# Mutating a Minibinder Against Finegoldia Thioredoxin

A cysteine, set in a loop between an isoleucine and a proline, is the most distinctive residue of this site on thioredoxin from Finegoldia. The surface around it consists mostly of loops, with a stretch of helix alongside.

The target sequence: MKKFKKSDINSKIFNKGDKVLFFHADGICPCIPAKNDLEDIEKSFQGEIEFYEYLAKKVREIDKDEIITHYEALPLPTTLFIKDGKIIDRLVGDNSKSTYRNYANKLLDE

The starting design, a three-helix minibinder of 63 residues: PSMRKRVAELVNKYLGKEDEIEKEFVKQGEKLEKETSDRRRKELWDIINSFMIAELLIRKAAQ

This is the structural model for those sequences.
Amino acid sequence: MKKFKKSDINSKIFNKGDKVLFFHADGICPCIPAKNDLEDIEKSFQGEIEFYEYLAKKVREIDKDEIITHYEALPLPTTLFIKDGKIIDRLVGDNSKSTYRNYANKLLDE
Amino acid sequence: PSMRKRVAELVNKYLGKEDEIEKEFVKQGEKLEKETSDRRRKELWDIINSFMIAELLIRKAAQ
């Protein structure tokens, strides 16, 4: 997955087309199953949906994280499904691979 | 308890007490770092999420 940066929030590249944005935390988050599932389904949507991840590095200072605050991305993990810069769907927590795939397909149909 | 209930309890207990909730948050993080059971780590992570949300709400109210 591409690494999401603060400059992407208002970029033309990020805000046009279909995007998945995965929020997780380093070291202590049990987010690996969700990350692996999203990396697997990313292969099926190459050229249609761009997948991004954001790794929160300072969990204890999360209130100062501008990207987390902007997207209201708590609790972690959270996955956003975005069309032309608009949040269409939100999945909280770990979800099955089939659930992530179903939401990605729905994103394309909207 | 649900995450919403835990968040509400944390906000009620620690509103206006930012140093105290931060100290307790550090303790929860230390527990998670030492925990080796996958089940217990998931439970502690739900608690950590509740602290992150509660701290955000408490600090926002202090502005």

All structures and binding effects here are computed predictions, and experiments might show something different. Each variant makes one mutation in the working design, meaning the best binder so far, and is compared with it.

## Leucine 32 to aspartate

For the leucine 32 to aspartate variant, predicted affinity declines sharply. The binder's Leu32, on helix 2, has no consistent target contact at this stage, and the aspartate variant cannot be placed reliably on the target. Contacts therefore offer no explanation, though a charge may be poorly tolerated in a spot suited to a hydrophobic side chain. Leucine stays.

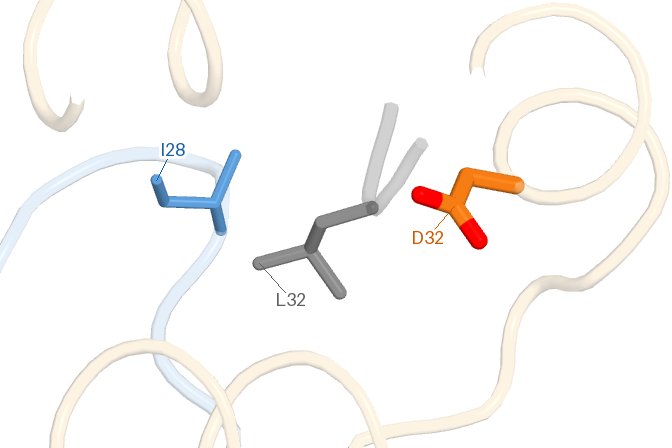
Leucine 32 to aspartate, laid onto the earlier design's pose near target Ile28, with the old side chain gray, the new one orange and the target blue. Only one of the repeated predictions is pictured each time, with dashes for its possible hydrogen bonds; the text follows the consensus of the predictions, so the two can differ.

## Glutamate 55 to lysine

Following glutamate 55 to lysine, predicted affinity increases over the working design. On binder helix 3, Glu55 holds a negative charge close to the target's Asp63. Lysine instead forms a salt bridge with that aspartate, rests against it and hydrogen-bonds to the backbone of target Arg60. Elsewhere, binder Arg59 reaches target Lys64, while binder Trp45 leaves target Ala25. Turning repulsion into attraction probably explains the gain, and Lys55 is carried forward.

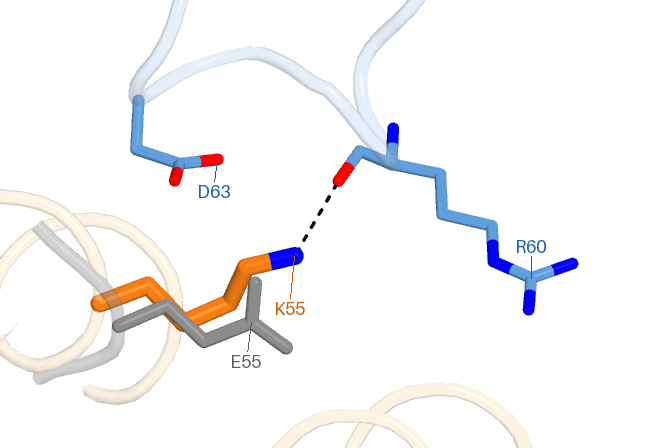
Glutamate 55 to lysine, with target Arg60 and Asp63.

## Leucine 56 to valine

Taken on its own, leucine 56 to valine is predicted to favor binding. Both side chains lie against target Asp63 from helix 3, so the differences arise around them. Binder Trp45 picks up target Ala25 and Val59, and binder Arg59 trades packing against Asp63 for a hydrogen bond to its backbone. Meanwhile, binder Met52 leaves target Leu76, and binder Lys55 loses its backbone hydrogen bond. The smaller residue may let the helix settle more comfortably. Val56 joins the working design.

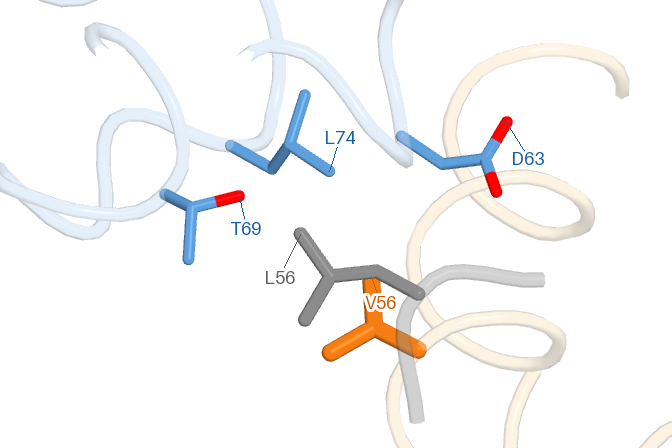
Leucine 56 to valine, with target Asp63, Thr69 and Leu74.

## Glycine 29 to valine

Following glycine 29 to valine, the modelled complex is more stable. Glycine, on binder helix 2, makes no lasting contact, whereas valine meets the target's Val59, which the binder's Phe25 and Trp45 now release. The benefit plausibly comes from this hydrophobic pairing, and perhaps from removing a flexible glycine from a helix. Val29 is kept.

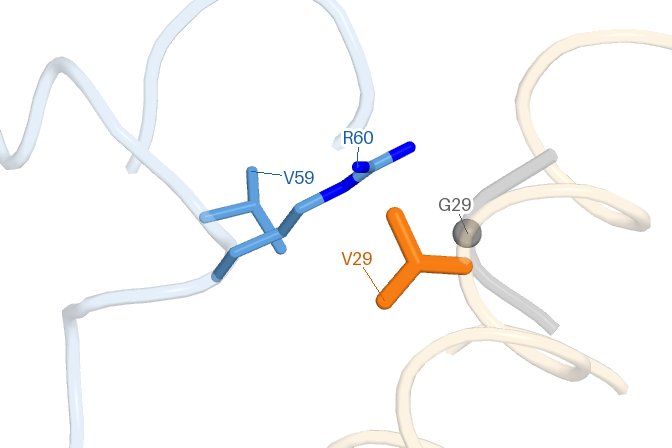
Glycine 29 to valine, with target Val59 and Arg60.

## Valine 26 to glutamine

Basically, valine 26 to glutamine pushes predicted binding neither up nor down. Val26, on binder helix 2, only grazes target Arg60. Glutamine lies against that arginine and hydrogen-bonds to it, and binder Val29 also gains contact with it. A hydrogen bond near solvent may earn little because it replaces bonds to water. The working design keeps valine.

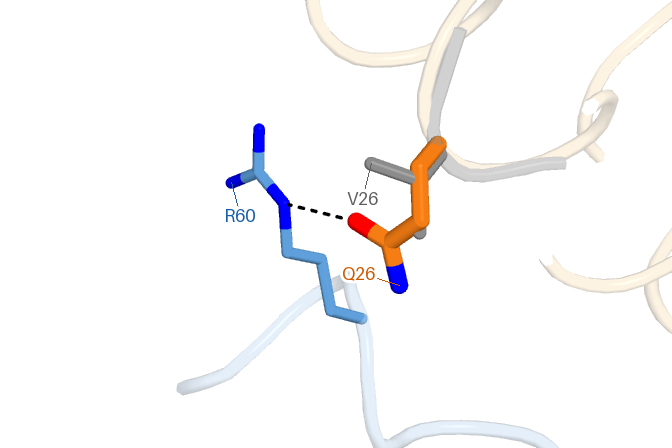
Valine 26 to glutamine, with target Arg60.

## Isoleucine 58 to leucine

With isoleucine 58 to leucine on the binder, computed affinity roughly matches the working design. Neither residue at this helix 3 position engages the target consistently, so exchanging similar hydrophobic side chains presumably leaves the interface alone. Isoleucine remains.

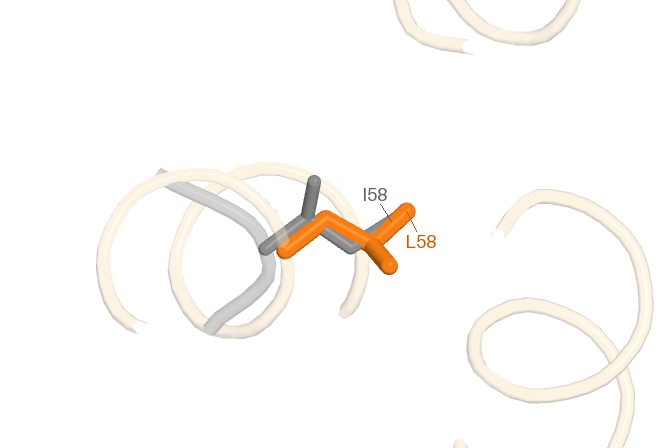
Isoleucine 58 to leucine, with no target residue close enough to draw.

## Arginine 41 to tyrosine

For the arginine 41 to tyrosine variant, predicted affinity holds steady. Arg41, on binder helix 3, just brushes the target's Gly27 and Ile28. Tyrosine leans on Ile28 and hydrogen-bonds to its backbone. However, binder Leu32 loses its own contact with Ile28, and binder Trp45 exchanges target Ala25 for Val59. Gains and losses may cancel, and the mutation is not adopted.

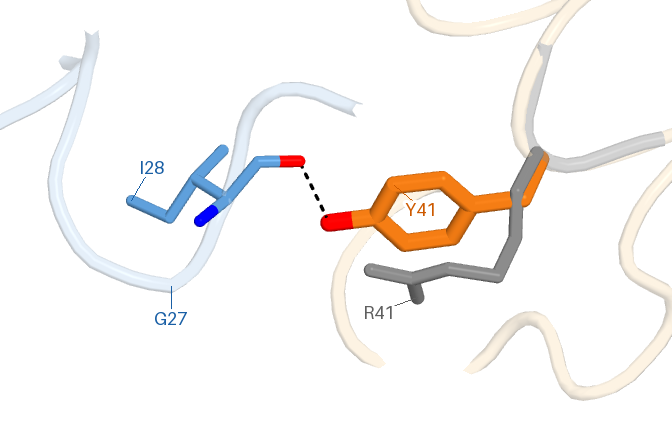
Arginine 41 to tyrosine, with target Gly27 and Ile28.

## Methionine 52 to tyrosine

Following methionine 52 to tyrosine, modelled affinity is maintained relative to the working design. Met52, on binder helix 3, nestles against the target's Ile62 and Leu74. Tyrosine preserves both contacts, touches target Asp63 and hydrogen-bonds to the backbone of target Val59. Its ring seems an adequate hydrophobic substitute, but the additions bring no net advantage. Methionine stays.

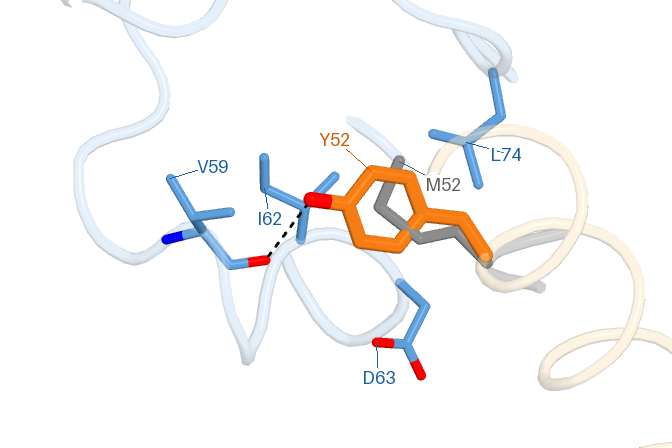
Methionine 52 to tyrosine, with target Val59, Ile62, Asp63 and Leu74.

## Isoleucine 53 to phenylalanine

By itself, isoleucine 53 to phenylalanine is predicted to disfavor binding. From binder helix 3, isoleucine covers both Leu74 and Pro75 of the target, while phenylalanine retains only Leu74. Target Cys29 loses binder Trp45 and gains binder Asp38, and binder Val29 meets target Arg60. The rigid ring may fit this loop poorly and shift the binder. Isoleucine is retained.

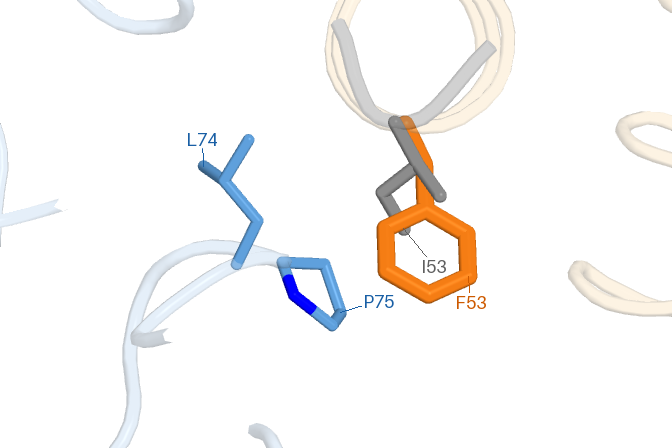
Isoleucine 53 to phenylalanine, with target Leu74 and Pro75.

## Methionine 52 to arginine

Following methionine 52 to arginine, the complex is predicted to be less stable. Like tyrosine, arginine keeps methionine's contacts with target Ile62 and Leu74 and adds Asp63 and the Val59 backbone. This time, though, binder Arg59 loses its hydrogen bond to the Asp63 backbone, while binder Val29 gains target Arg60. Since tyrosine has the same direct partners without a penalty, the cost may lie in placing a charge against hydrophobic residues. Methionine again stays.

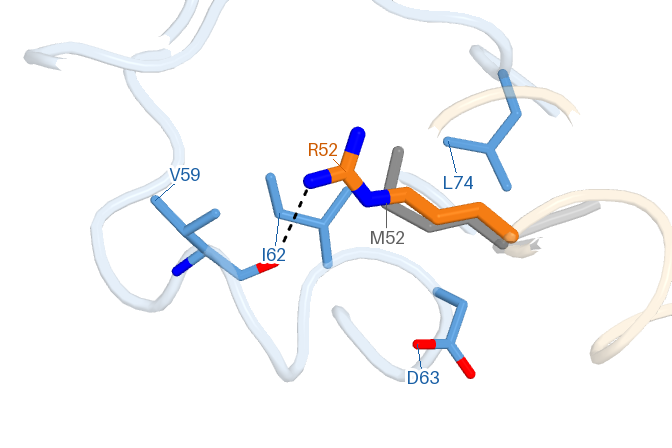
Methionine 52 to arginine, with target Val59, Ile62, Asp63 and Leu74.

## Isoleucine 53 to methionine

In essence, isoleucine 53 to methionine leaves computed binding where it is. Methionine touches target Leu74 and Pro75, just as isoleucine does. Set beside phenylalanine, this suggests that the position needs a hydrophobic side chain shaped to meet both residues. The working design is unchanged.

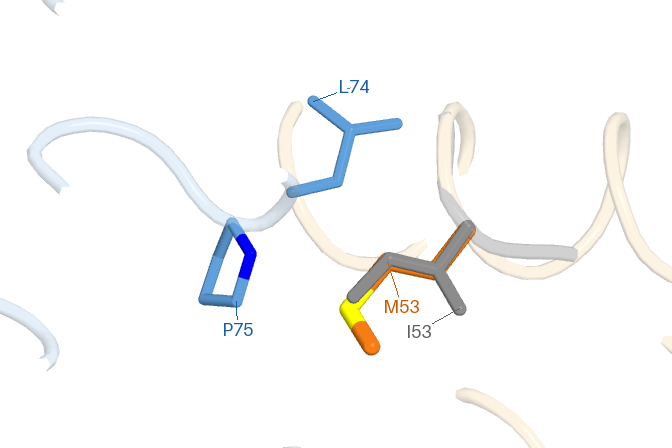
Isoleucine 53 to methionine, with target Leu74 and Pro75.

## Phenylalanine 25 to tryptophan

With phenylalanine 25 to tryptophan on the binder, predicted affinity falls below that of the working design. Either ring, projecting from helix 2, lies against target Arg60, so the contacts do not explain the decline. The larger indole may simply be harder to accommodate. Phenylalanine is kept.

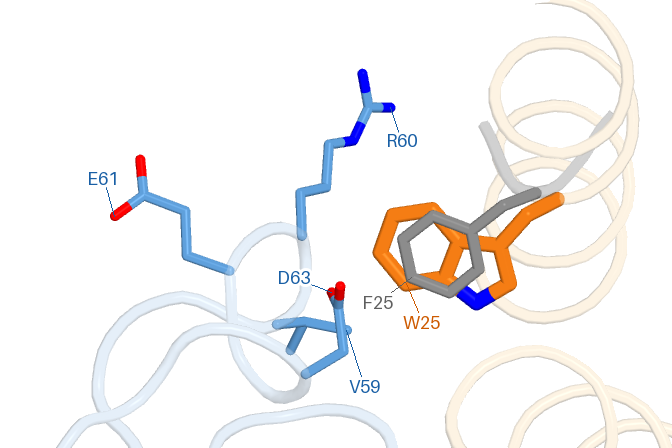
Phenylalanine 25 to tryptophan, with target Val59, Arg60, Glu61 and Asp63.

## Arginine 41 to alanine

For the arginine 41 to alanine variant, expected affinity holds steady. Alanine gives up arginine's faint contact with target Gly27 and Ile28 and supplies nothing in return. Trimming a side chain to a methyl group reveals what it contributes, and here that appears to be little. Arginine remains.

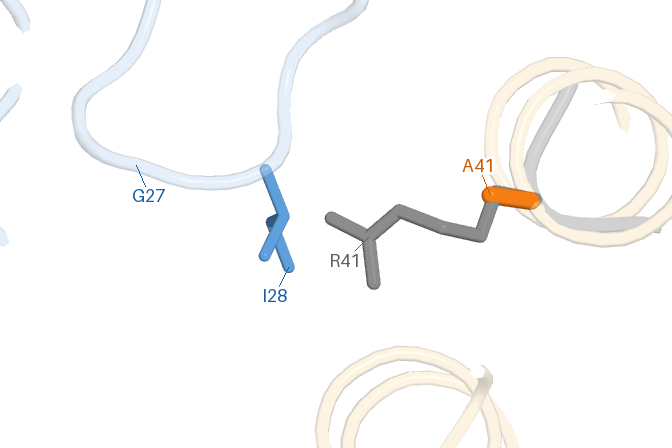
Arginine 41 to alanine, with target Gly27 and Ile28.

## Lysine 42 to tyrosine

After lysine 42 to tyrosine, predicted affinity stays level with the working design. Both residues, on binder helix 3, sit against target Pro30. Lysine's hydrocarbon stem and tyrosine's ring probably offer the proline comparable nonpolar surfaces. The mutation is not carried forward.

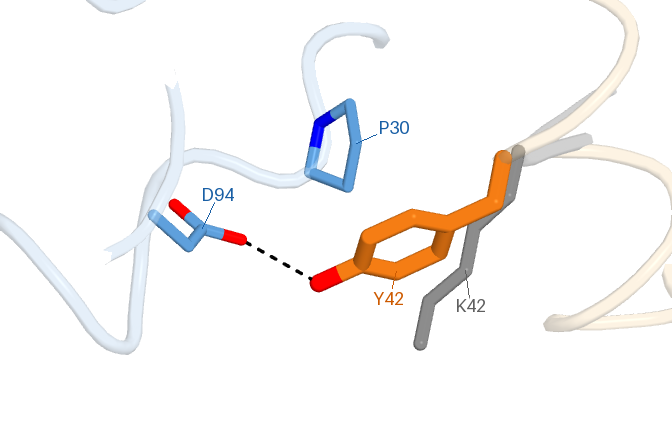
Lysine 42 to tyrosine, with target Pro30 and Asp94.

## Tryptophan 45 to glutamate

Taken alone, tryptophan 45 to glutamate is expected to weaken binding. Trp45, on binder helix 3, spans the target's Ala25, Ile28, Cys29, Pro30 and Leu76, and hydrogen-bonds to the Leu76 backbone. Glutamate holds only Ile28 and Cys29, although binder Met52 now also reaches Ile28. A smaller, charged side chain apparently replaces neither the broad indole surface nor its hydrogen bond. Tryptophan stays.

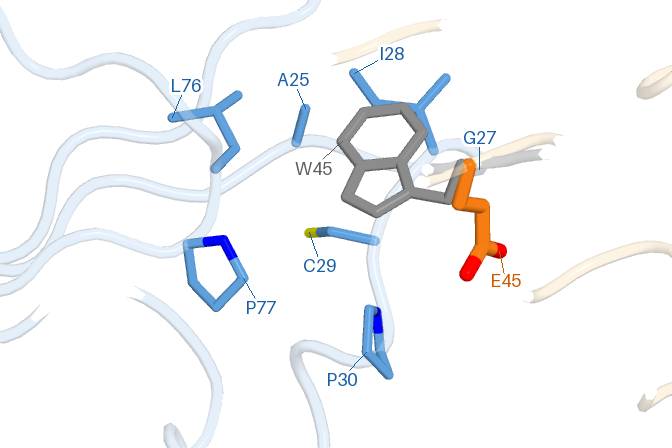
Tryptophan 45 to glutamate, with target residues including Ala25, Ile28, Cys29, Pro30 and Leu76.

## Arginine 41 to phenylalanine

Following arginine 41 to phenylalanine, the modelled complex is far less stable. Where arginine skims target Gly27 and Ile28, phenylalanine presses on Ile28 and Pro30. The binder's Phe25, Met52 and Lys55 regain the target's Val59, Leu76 and Arg60 backbone, respectively. Against that, binder Trp45 loses target Ala25, and binder Arg59 loses its hydrogen bond to the target's Asp63 backbone. Such scattered changes suggest a shifted binder, but they do not explain so large a drop when tyrosine is tolerated. Arginine is retained.

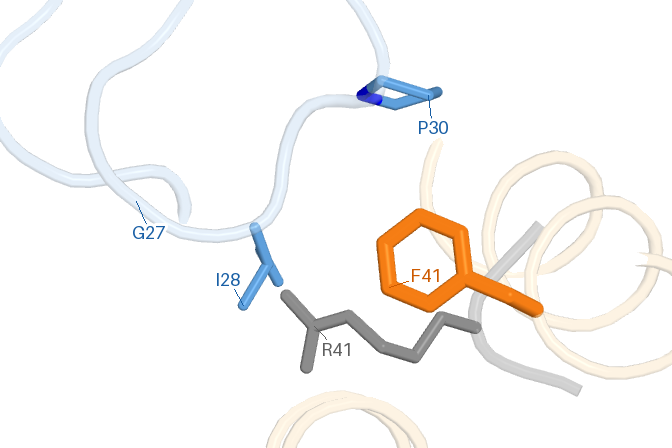
Arginine 41 to phenylalanine, with target Gly27, Ile28 and Pro30.

## The final design

The best design combines glutamate 55 to lysine, leucine 56 to valine and glycine 29 to valine. Its predicted binding is far better than that of the start, and its interface is modelled with confidence.

Its sequence: PSMRKRVAELVNKYLGKEDEIEKEFVKQVEKLEKETSDRRRKELWDIINSFMIAKVLIRKAAQ

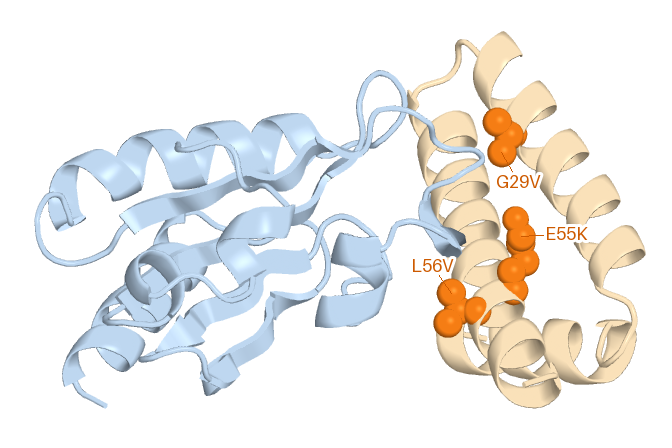
The whole final complex, with the target pale blue, the binder pale orange and the side chains that differ from the start as orange spheres.

## What this target wants from a binder

The predictions favor an interface carried mainly by binder helix 3. Tryptophan at position 45 bridges the target's cysteine loop and Leu76, whose backbone also bonds to binder Asn49, a residue not varied here. Position 52 suits an uncharged side chain, methionine or tyrosine, against target Ile62 and Leu74. Position 53 suits isoleucine or methionine across target Leu74 and Pro75. Around target Asp63, the favored arrangement is positive charge from binder Lys55 and Arg59, with a compact valine at 56.

On helix 2, the predictions favor valine at 29 against target Val59, phenylalanine at 25 against target Arg60, and leucine at 32, which meets target Ile28 in the final complex. Binder positions 26, 42 and 58 tolerate the substitutions tried, without benefit.

The predictions argue against acidic residues at binder positions 32, 45 and 55, arginine at 52, tryptophan at 25, and phenylalanine at 53 or 41, even though 41 accepts alanine and tyrosine. Overall, they favor matched charge and well-fitted hydrophobic side chains over simply adding contacts.